# Substitutions in a minibinder against a MarR family regulator

A phenylalanine stands out from one helix of the target, with side chains from two binder helices gathered around its ring. The target is a DNA-binding MarR family transcriptional regulator from Actinomycetes, and its partner is an 88-residue minibinder. All structures and binding effects here come from computed models of the complex, not from measurement.

Target sequence: MDGESLTYELLRLVHAMDGATNAAIDDVLAELRLTHALADALWHLDPAAPAPTMRGMAATLRCDPSTVTFLADRLAQLGYATREPDPGDRRTKVLHLTEDGRAARRRLVAAATTRTPIARLGEAEQRRLHALLTTAMRRE

Starting binder sequence: GYEKAERRVLRLAREAKEEAEKVKDDDEKFLDILIELRDDADKILDKAMDDANIEDFFKAKALKREIRRFIMRLYKAHKRYLRRKARQ

The two are predicted to dock like this:
Amino acid sequence: MDGESLTYELLRLVHAMDGATNAAIDDVLAELRLTHALADALWHLDPAAPAPTMRGMAATLRCDPSTVTFLADRLAQLGYATREPDPGDRRTKVLHLTEDGRAARRRLVAAATTRTPIARLGEAEQRRLHALLTTAMRRE
Amino acid sequence: GYEKAERRVLRLAREAKEEAEKVKDDDEKFLDILIELRDDADKILDKAMDDANIEDFFKAKALKREIRRFIMRLYKAHKRYLRRKARQ
């Protein structure tokens, strides 16, 4: 009926898709002793990229640095990450995955990408969705 | 709806604060309580957002931010407490 109804419906569907993905992997999260917040942090620790600083991680997660410190404390207690000096600037710390953290991340990513409702779309549909979302995120 | 979810989340937050105080000398248990509160509150509010009207959707989103702020206040106070205790 009104124009906000379509945009709001899409916003709600994007929210619901994330929730459905999270629910679909609850068993894997339990085995890994992760909450969804910890899983999100672990997901964004890409082993192919340089280990991020706390500030860099905060930018990626769109949260303040104290939240990153909180999440990093928990990942360290689980044995999945460590805070280590940056080799290029020893006064700065980076969040580095342990071997167990990399293994946990691989399981997390595999389960999420397999079980997400997005995976039920055909390949062409996923490519179209990717193009639309990329366009929306690129515009200012 | 949102009102029921709000009552549940506020109750969980109060209970988590009380339980965290009982274990404030145990950093691991304290942090466990805080991360579980965040996860539980997010699950309740995310479910309420699934079929909410636009007003309730944004109320739930705002409450999620408030719970995260509450958790961070407890976390920061906890770290100050442990630093003071370590200096004794």

That phenylalanine is the target's F70, and at the start it meets binder residues L31, L34 and I35 from helix 2 and I71, M72 and Y75 from helix 3. The binder's loop between these helices, together with the neighbouring turns, covers a second patch around the target's Y8, L11, R12 and H15.

## Step 1: D39L

If D39L is made, binding is likely to be far poorer than for the starting design. The aspartate, in binder helix 2, rests against the target's T35 and hydrogen-bonds to the backbone of H36. Leucine cannot make that bond, which may explain the loss, although the variant has no reliable pose to inspect. D39 stays.

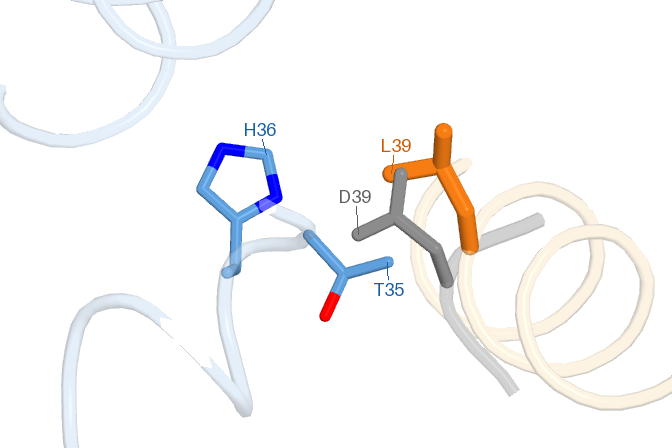
D39L beside T35 and H36, with the old binder side chain in gray, the new one in orange and target residues in blue. Dashes in these pictures mark polar contacts in a single prediction; the text goes by what most predictions agree on, which may be fewer bonds.

## Step 2: M49Q

For M49Q, the predicted verdict is favorable. Methionine, late in helix 2, lies against the target's H15. Glutamine keeps that packing and adds a hydrogen bond, as an amide can with a histidine. Contacts also appear elsewhere, including a backbone hydrogen bond between binder D50 and target R12, so the gain need not come from H15. Q49 is carried forward.

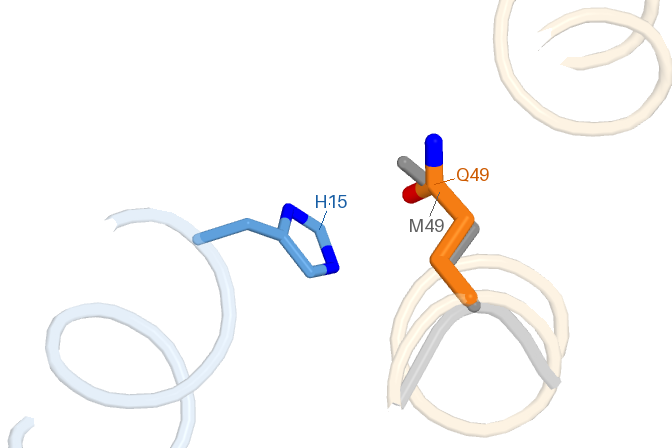
M49Q next to the target's H15.

## Step 3: D50L

With D50L, the binder is expected to engage the target as before. The link from this helix 2 position to target R12 runs through backbone and survives the substitution. Leucine also reaches the target's A16, to no evident benefit, and D50 is retained.

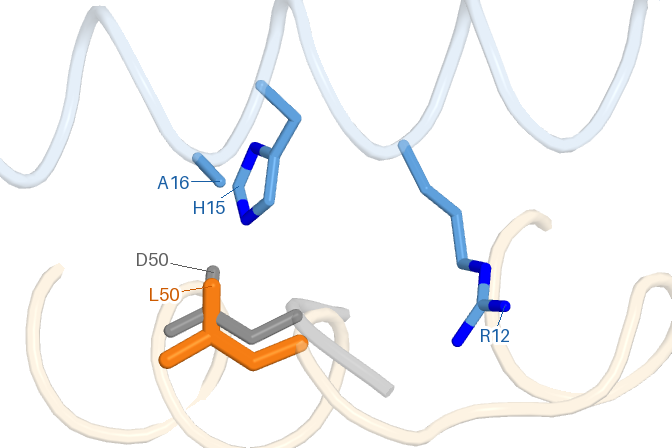
D50L with target residues R12, H15 and A16.

## Step 4: R38W

If R38W is made, binding is likely to be better. Arginine, midway along helix 2, touches only the target's A37, whereas tryptophan also reaches T67, F70 and L71. The broad indole probably covers this largely nonpolar surface better than a flexible, charged chain does. W38 joins Q49 in the best design so far.

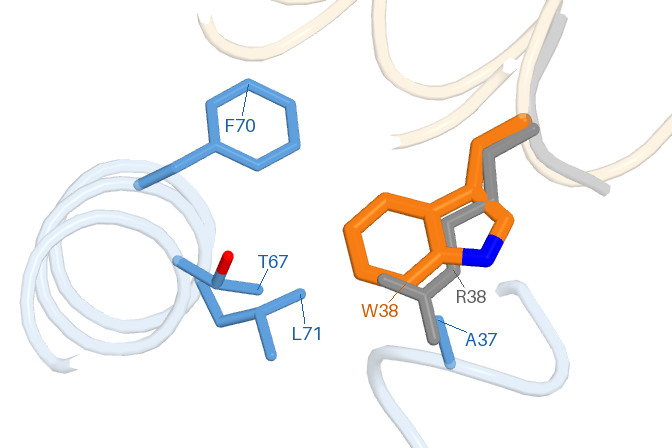
R38W among the target's A37, T67, F70 and L71.

## Step 5: Q49M

Looking at Q49M, which restores the original residue, the computed verdict is neutral. In the model containing W38, glutamine simply packs against target H15, and methionine does likewise. Elsewhere, binder D50 gains a hydrogen bond to that histidine, while binder I71 leaves target F70. Q49 stays, though its earlier advantage is not apparent here.

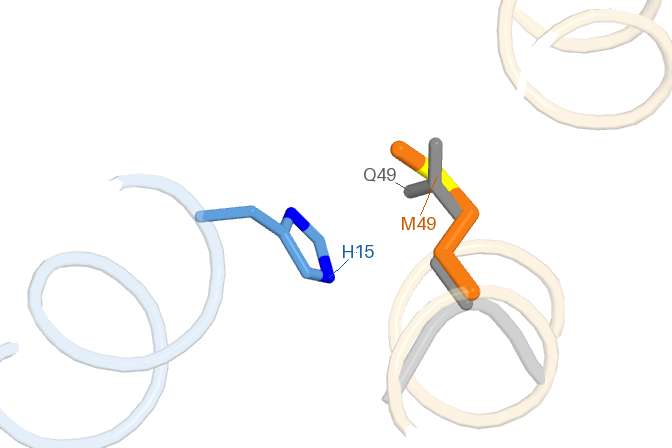
Q49M beside the target's H15.

## Step 6: I35L

With I35L, the design is predicted to bind more readily. Both isomers contact the target's L38 and F70 from helix 2, but leucine trades the target's T35 for R74. Nearby, binder D39 gains packing and a further hydrogen bond with target H36, while binder D46 loses its backbone hydrogen bond with target H15. Moving the side-chain branch outward by one carbon may let this part of the helix settle more comfortably. The best design so far now carries L35, W38 and Q49.

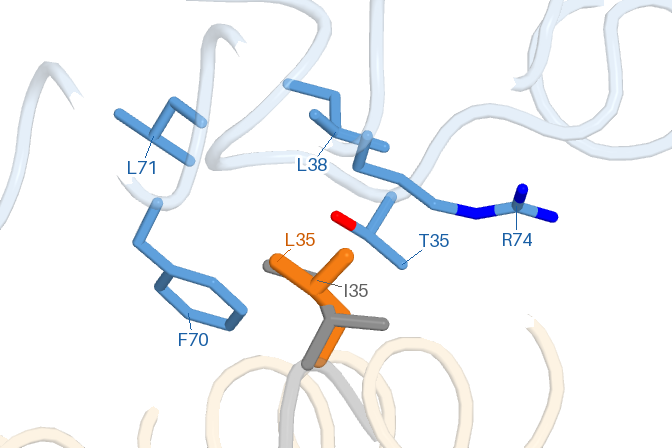
I35L with target residues T35, L38, F70, L71 and R74.

## Step 7: Q49M alongside L35

If Q49M is made in this new setting, binding is likely to be comparable. This time glutamine does hydrogen-bond to target H15, and methionine gives up the bond while preserving the packing. That bond therefore seems to contribute little here. Q49 is kept.

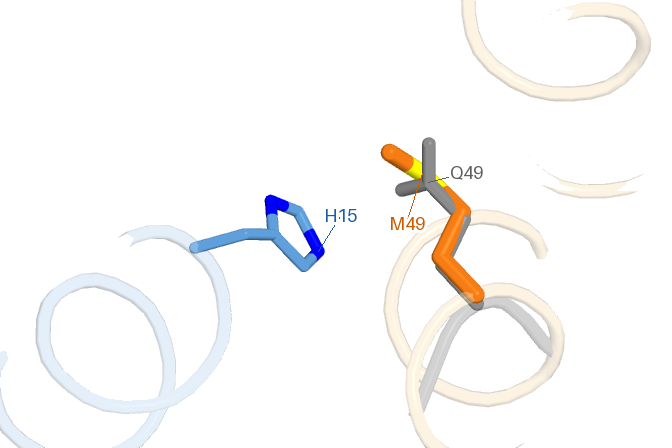
Q49M and the target's H15.

## Step 8: D46A

For D46A, the modelled verdict is neutral. Trimming this helix 2 aspartate removes its packing against target H15, and a backbone hydrogen bond with the same residue appears. The carboxylate looks dispensable, but with nothing gained, D46 remains.

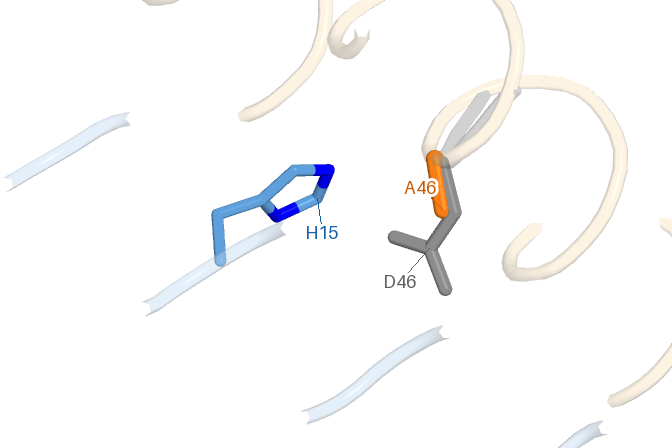
D46A near the target's H15.

## Step 9: N53R

Carrying N53R, the binder is predicted to hold the target as before. Either residue at this loop position makes a backbone hydrogen bond with target Y8, which probably explains why a longer, charged side chain matters so little. N53 stays.

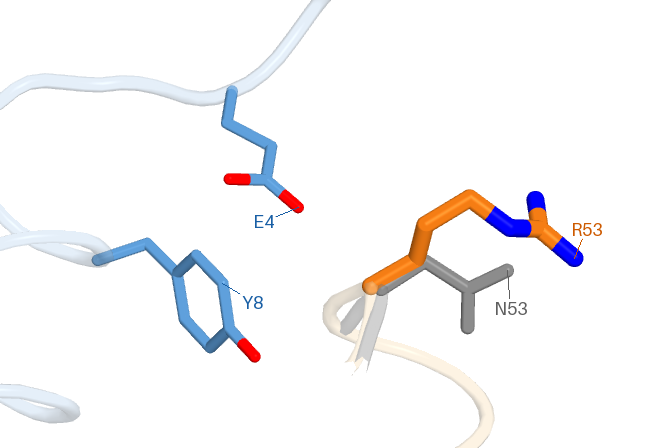
N53R with the target's E4 and Y8.

## Step 10: D39I

If D39I is made, binding is likely to be much poorer. Isoleucine still touches the target's T35 but loses everything the aspartate has with H36, both packing and hydrogen bonds. Binder L35 also parts from target L38, and binder I71 from target F70. Taken with the leucine result, this suggests that hydrocarbon cannot replace a polar partner for H36. D39 is retained.

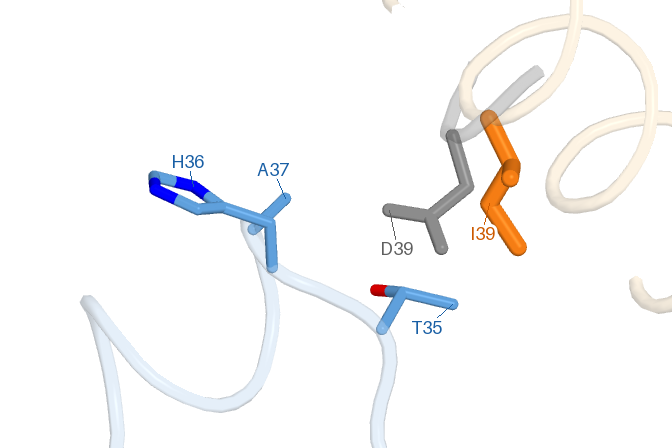
D39I beside target residues T35, H36 and A37.

## Step 11: D39E

Looking at D39E, the predicted verdict is neutral. Glutamate is a methylene longer, yet preserves the packing on the target's T35 and H36 and the hydrogen bonds to the latter. It also brings its charge near the target's acidic D26, with no clear net penalty. The design keeps aspartate.

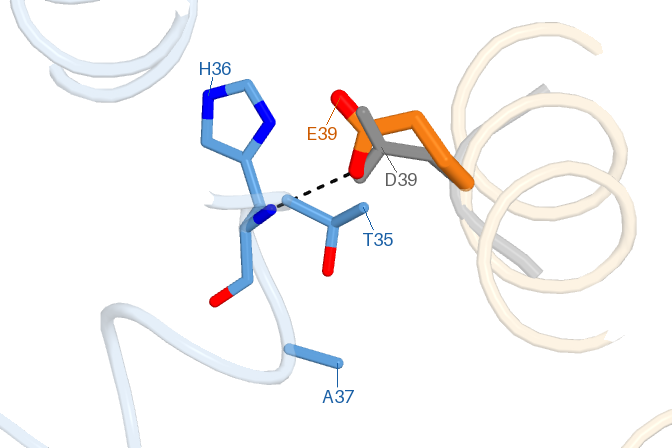
D39E with the target's T35, H36 and A37.

## Step 12: K79R

With K79R, predicted binding is much as before. Lysine in helix 3 forms a salt bridge with target D73, and arginine forms it too. Either positive group appears to serve, and K79 remains.

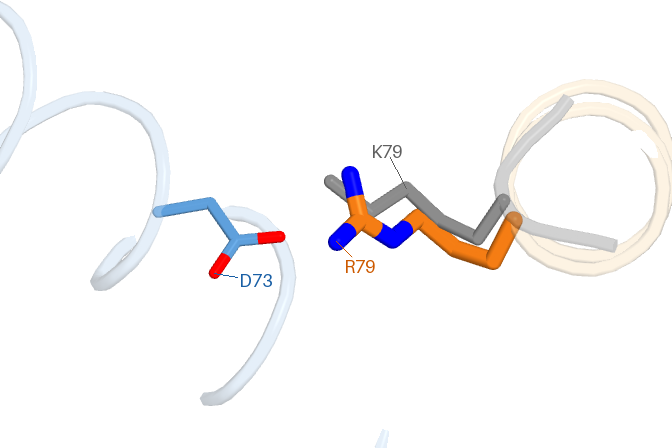
K79R opposite the target's D73.

## Step 13: D32Q

If D32Q is made, binding is likely to be similar. The salt bridge from helix 2 to target R74 becomes a hydrogen bond, and binder L31 loses touch with that arginine. A neutral polar partner is apparently enough for R74, but it offers no advantage, so D32 stays.

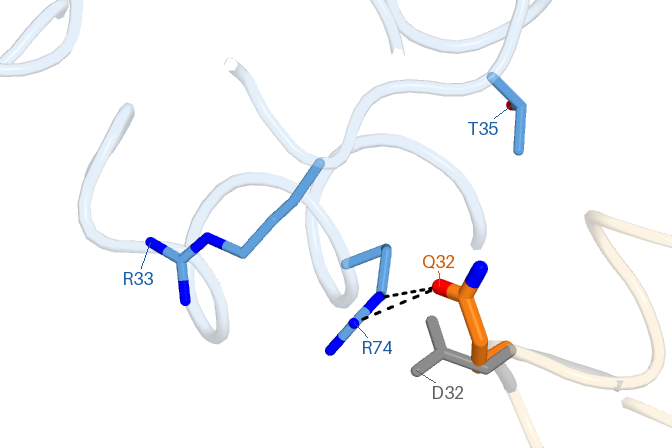
D32Q with target residues R33, T35 and R74.

## Step 14: D46N

For D46N, the computed verdict is neutral. Asparagine lies against target H15 as aspartate does and adds a backbone hydrogen bond. Like alanine, it suggests that this position has no need of a negative charge. The substitution is not carried forward.

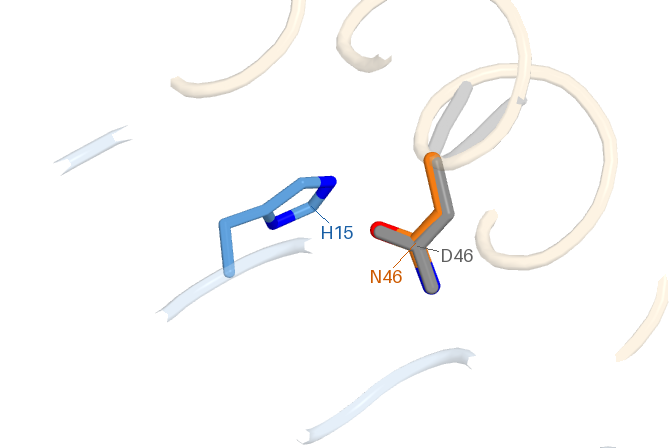
D46N alongside the target's H15.

## Step 15: E28Q

With E28Q, the binder is expected to bind about as readily. This helix 2 residue leans on target Q77 whether it ends in an acid or an amide, so the contact seems indifferent to charge. E28 is kept.

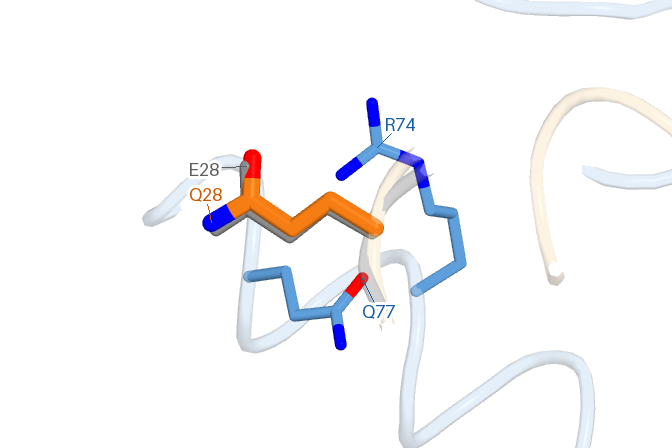
E28Q near the target's R74 and Q77.

## Step 16: L35W

If L35W is made, binding is likely to be far poorer. Tryptophan keeps leucine's contacts with the target's L38, F70 and R74 and extends to L71, but its neighbours lose ground. Binder W38 comes off target L71, binder L31 off target R74, and binder D27 loses a hydrogen bond to target Q77. A second indole probably crowds a space that W38 already fills. L35 stays.

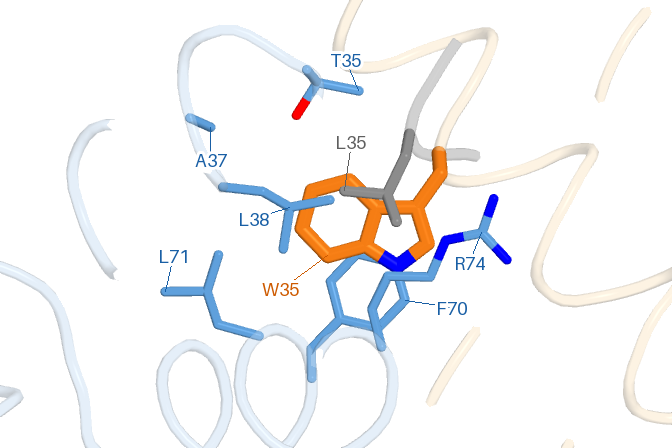
L35W among target residues T35, A37, L38, F70, L71 and R74.

## Step 17: M72L

Looking at M72L, the modelled verdict is neutral. Methionine stretches from helix 3 across the target's S66, T67 and F70, while the shorter leucine reaches only S66. A new salt bridge between binder K43 and target D26 may compensate, or the lost packing may matter little. M72 remains.

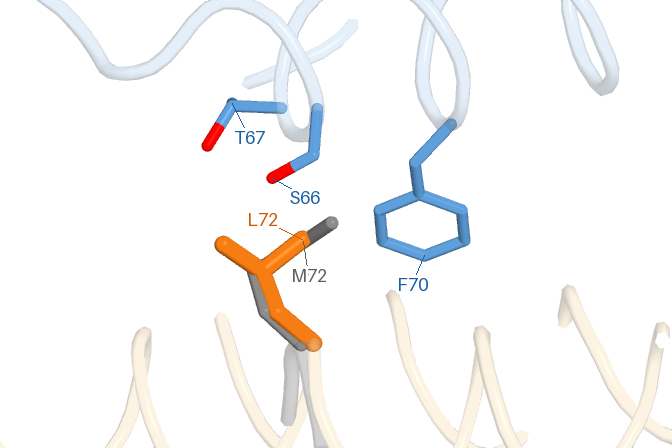
M72L with the target's S66, T67 and F70.

## Step 18: D27T

With D27T, the design is predicted to bind less readily. Aspartate, early in helix 2, hydrogen-bonds to target Q77, which threonine only grazes. Binder E28 and L31 also lose their packing on the target's Q77 and R74, respectively, so the bond may help hold this end of the helix in place. D27 is retained.

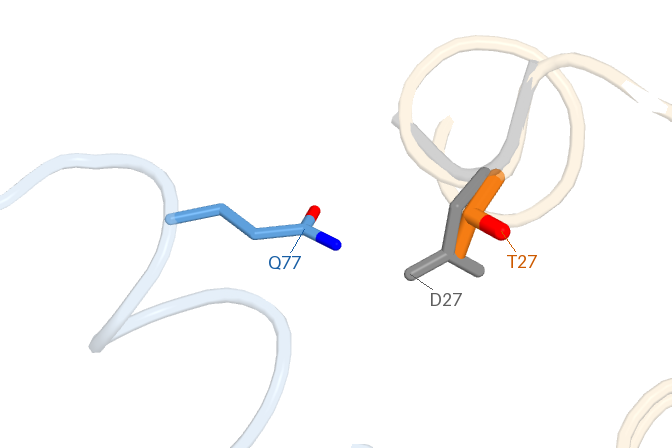
D27T beside the target's Q77.

## Step 19: D39N

If D39N is made, binding is likely to be comparable. Asparagine no longer packs against target H36, but it keeps the hydrogen bonds to it and the contact with target T35. Binder K43 also pairs with target D26. Across the variants at position 39, hydrogen bonding seems to matter more than charge. D39 stays.

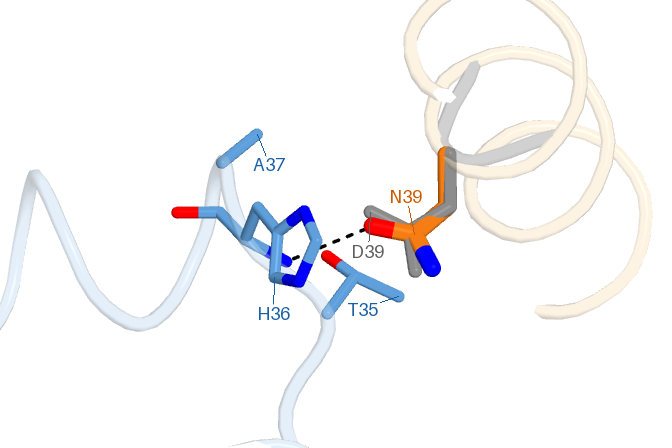
D39N with target residues T35, H36 and A37.

## The design with I35L, R38W and M49Q

The best design overall is the one from step 6, which combines I35L, R38W and M49Q. It is predicted to bind far better than the starting design, and its interface is modelled with confidence.

Final binder sequence: GYEKAERRVLRLAREAKEEAEKVKDDDEKFLDILLELWDDADKILDKAQDDANIEDFFKAKALKREIRRFIMRLYKAHKRYLRRKARQ

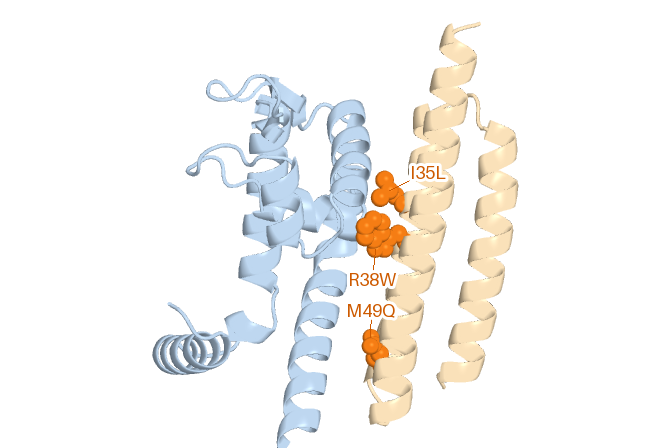
The whole final complex, with the target in pale blue, the binder in pale orange and the side chains from I35L, R38W and M49Q as orange spheres.

## What this target wants from a binder

The predictions favor a fitted nonpolar surface around the target's F70, supplied by binder L31, L34, L35, W38, I71, M72 and Y75. Bulk has to go where there is room: tryptophan is preferred to arginine at 38, while at 35 leucine is preferred to isoleucine and tryptophan is strongly disfavored.

Beside this core, they favor a hydrogen-bonding residue at binder position 39 to meet target H36. Aspartate, glutamate and asparagine all serve, whereas leucine and isoleucine are the ones to avoid. At binder position 27, aspartate reaching target Q77 is favored over threonine.

Other polar contacts are more forgiving in the models. Binder position 32 can meet target R74 with aspartate or glutamine, position 79 can meet target D73 with lysine or arginine, and positions 28, 46, 50 and 53 tolerate the substitutions tried. Against target H15, glutamine and methionine at binder position 49 do about equally well once W38 is present. Binder I54, F57 and F58 cover the patch around the target's Y8 and L11, but they are never varied, so their individual importance remains untested.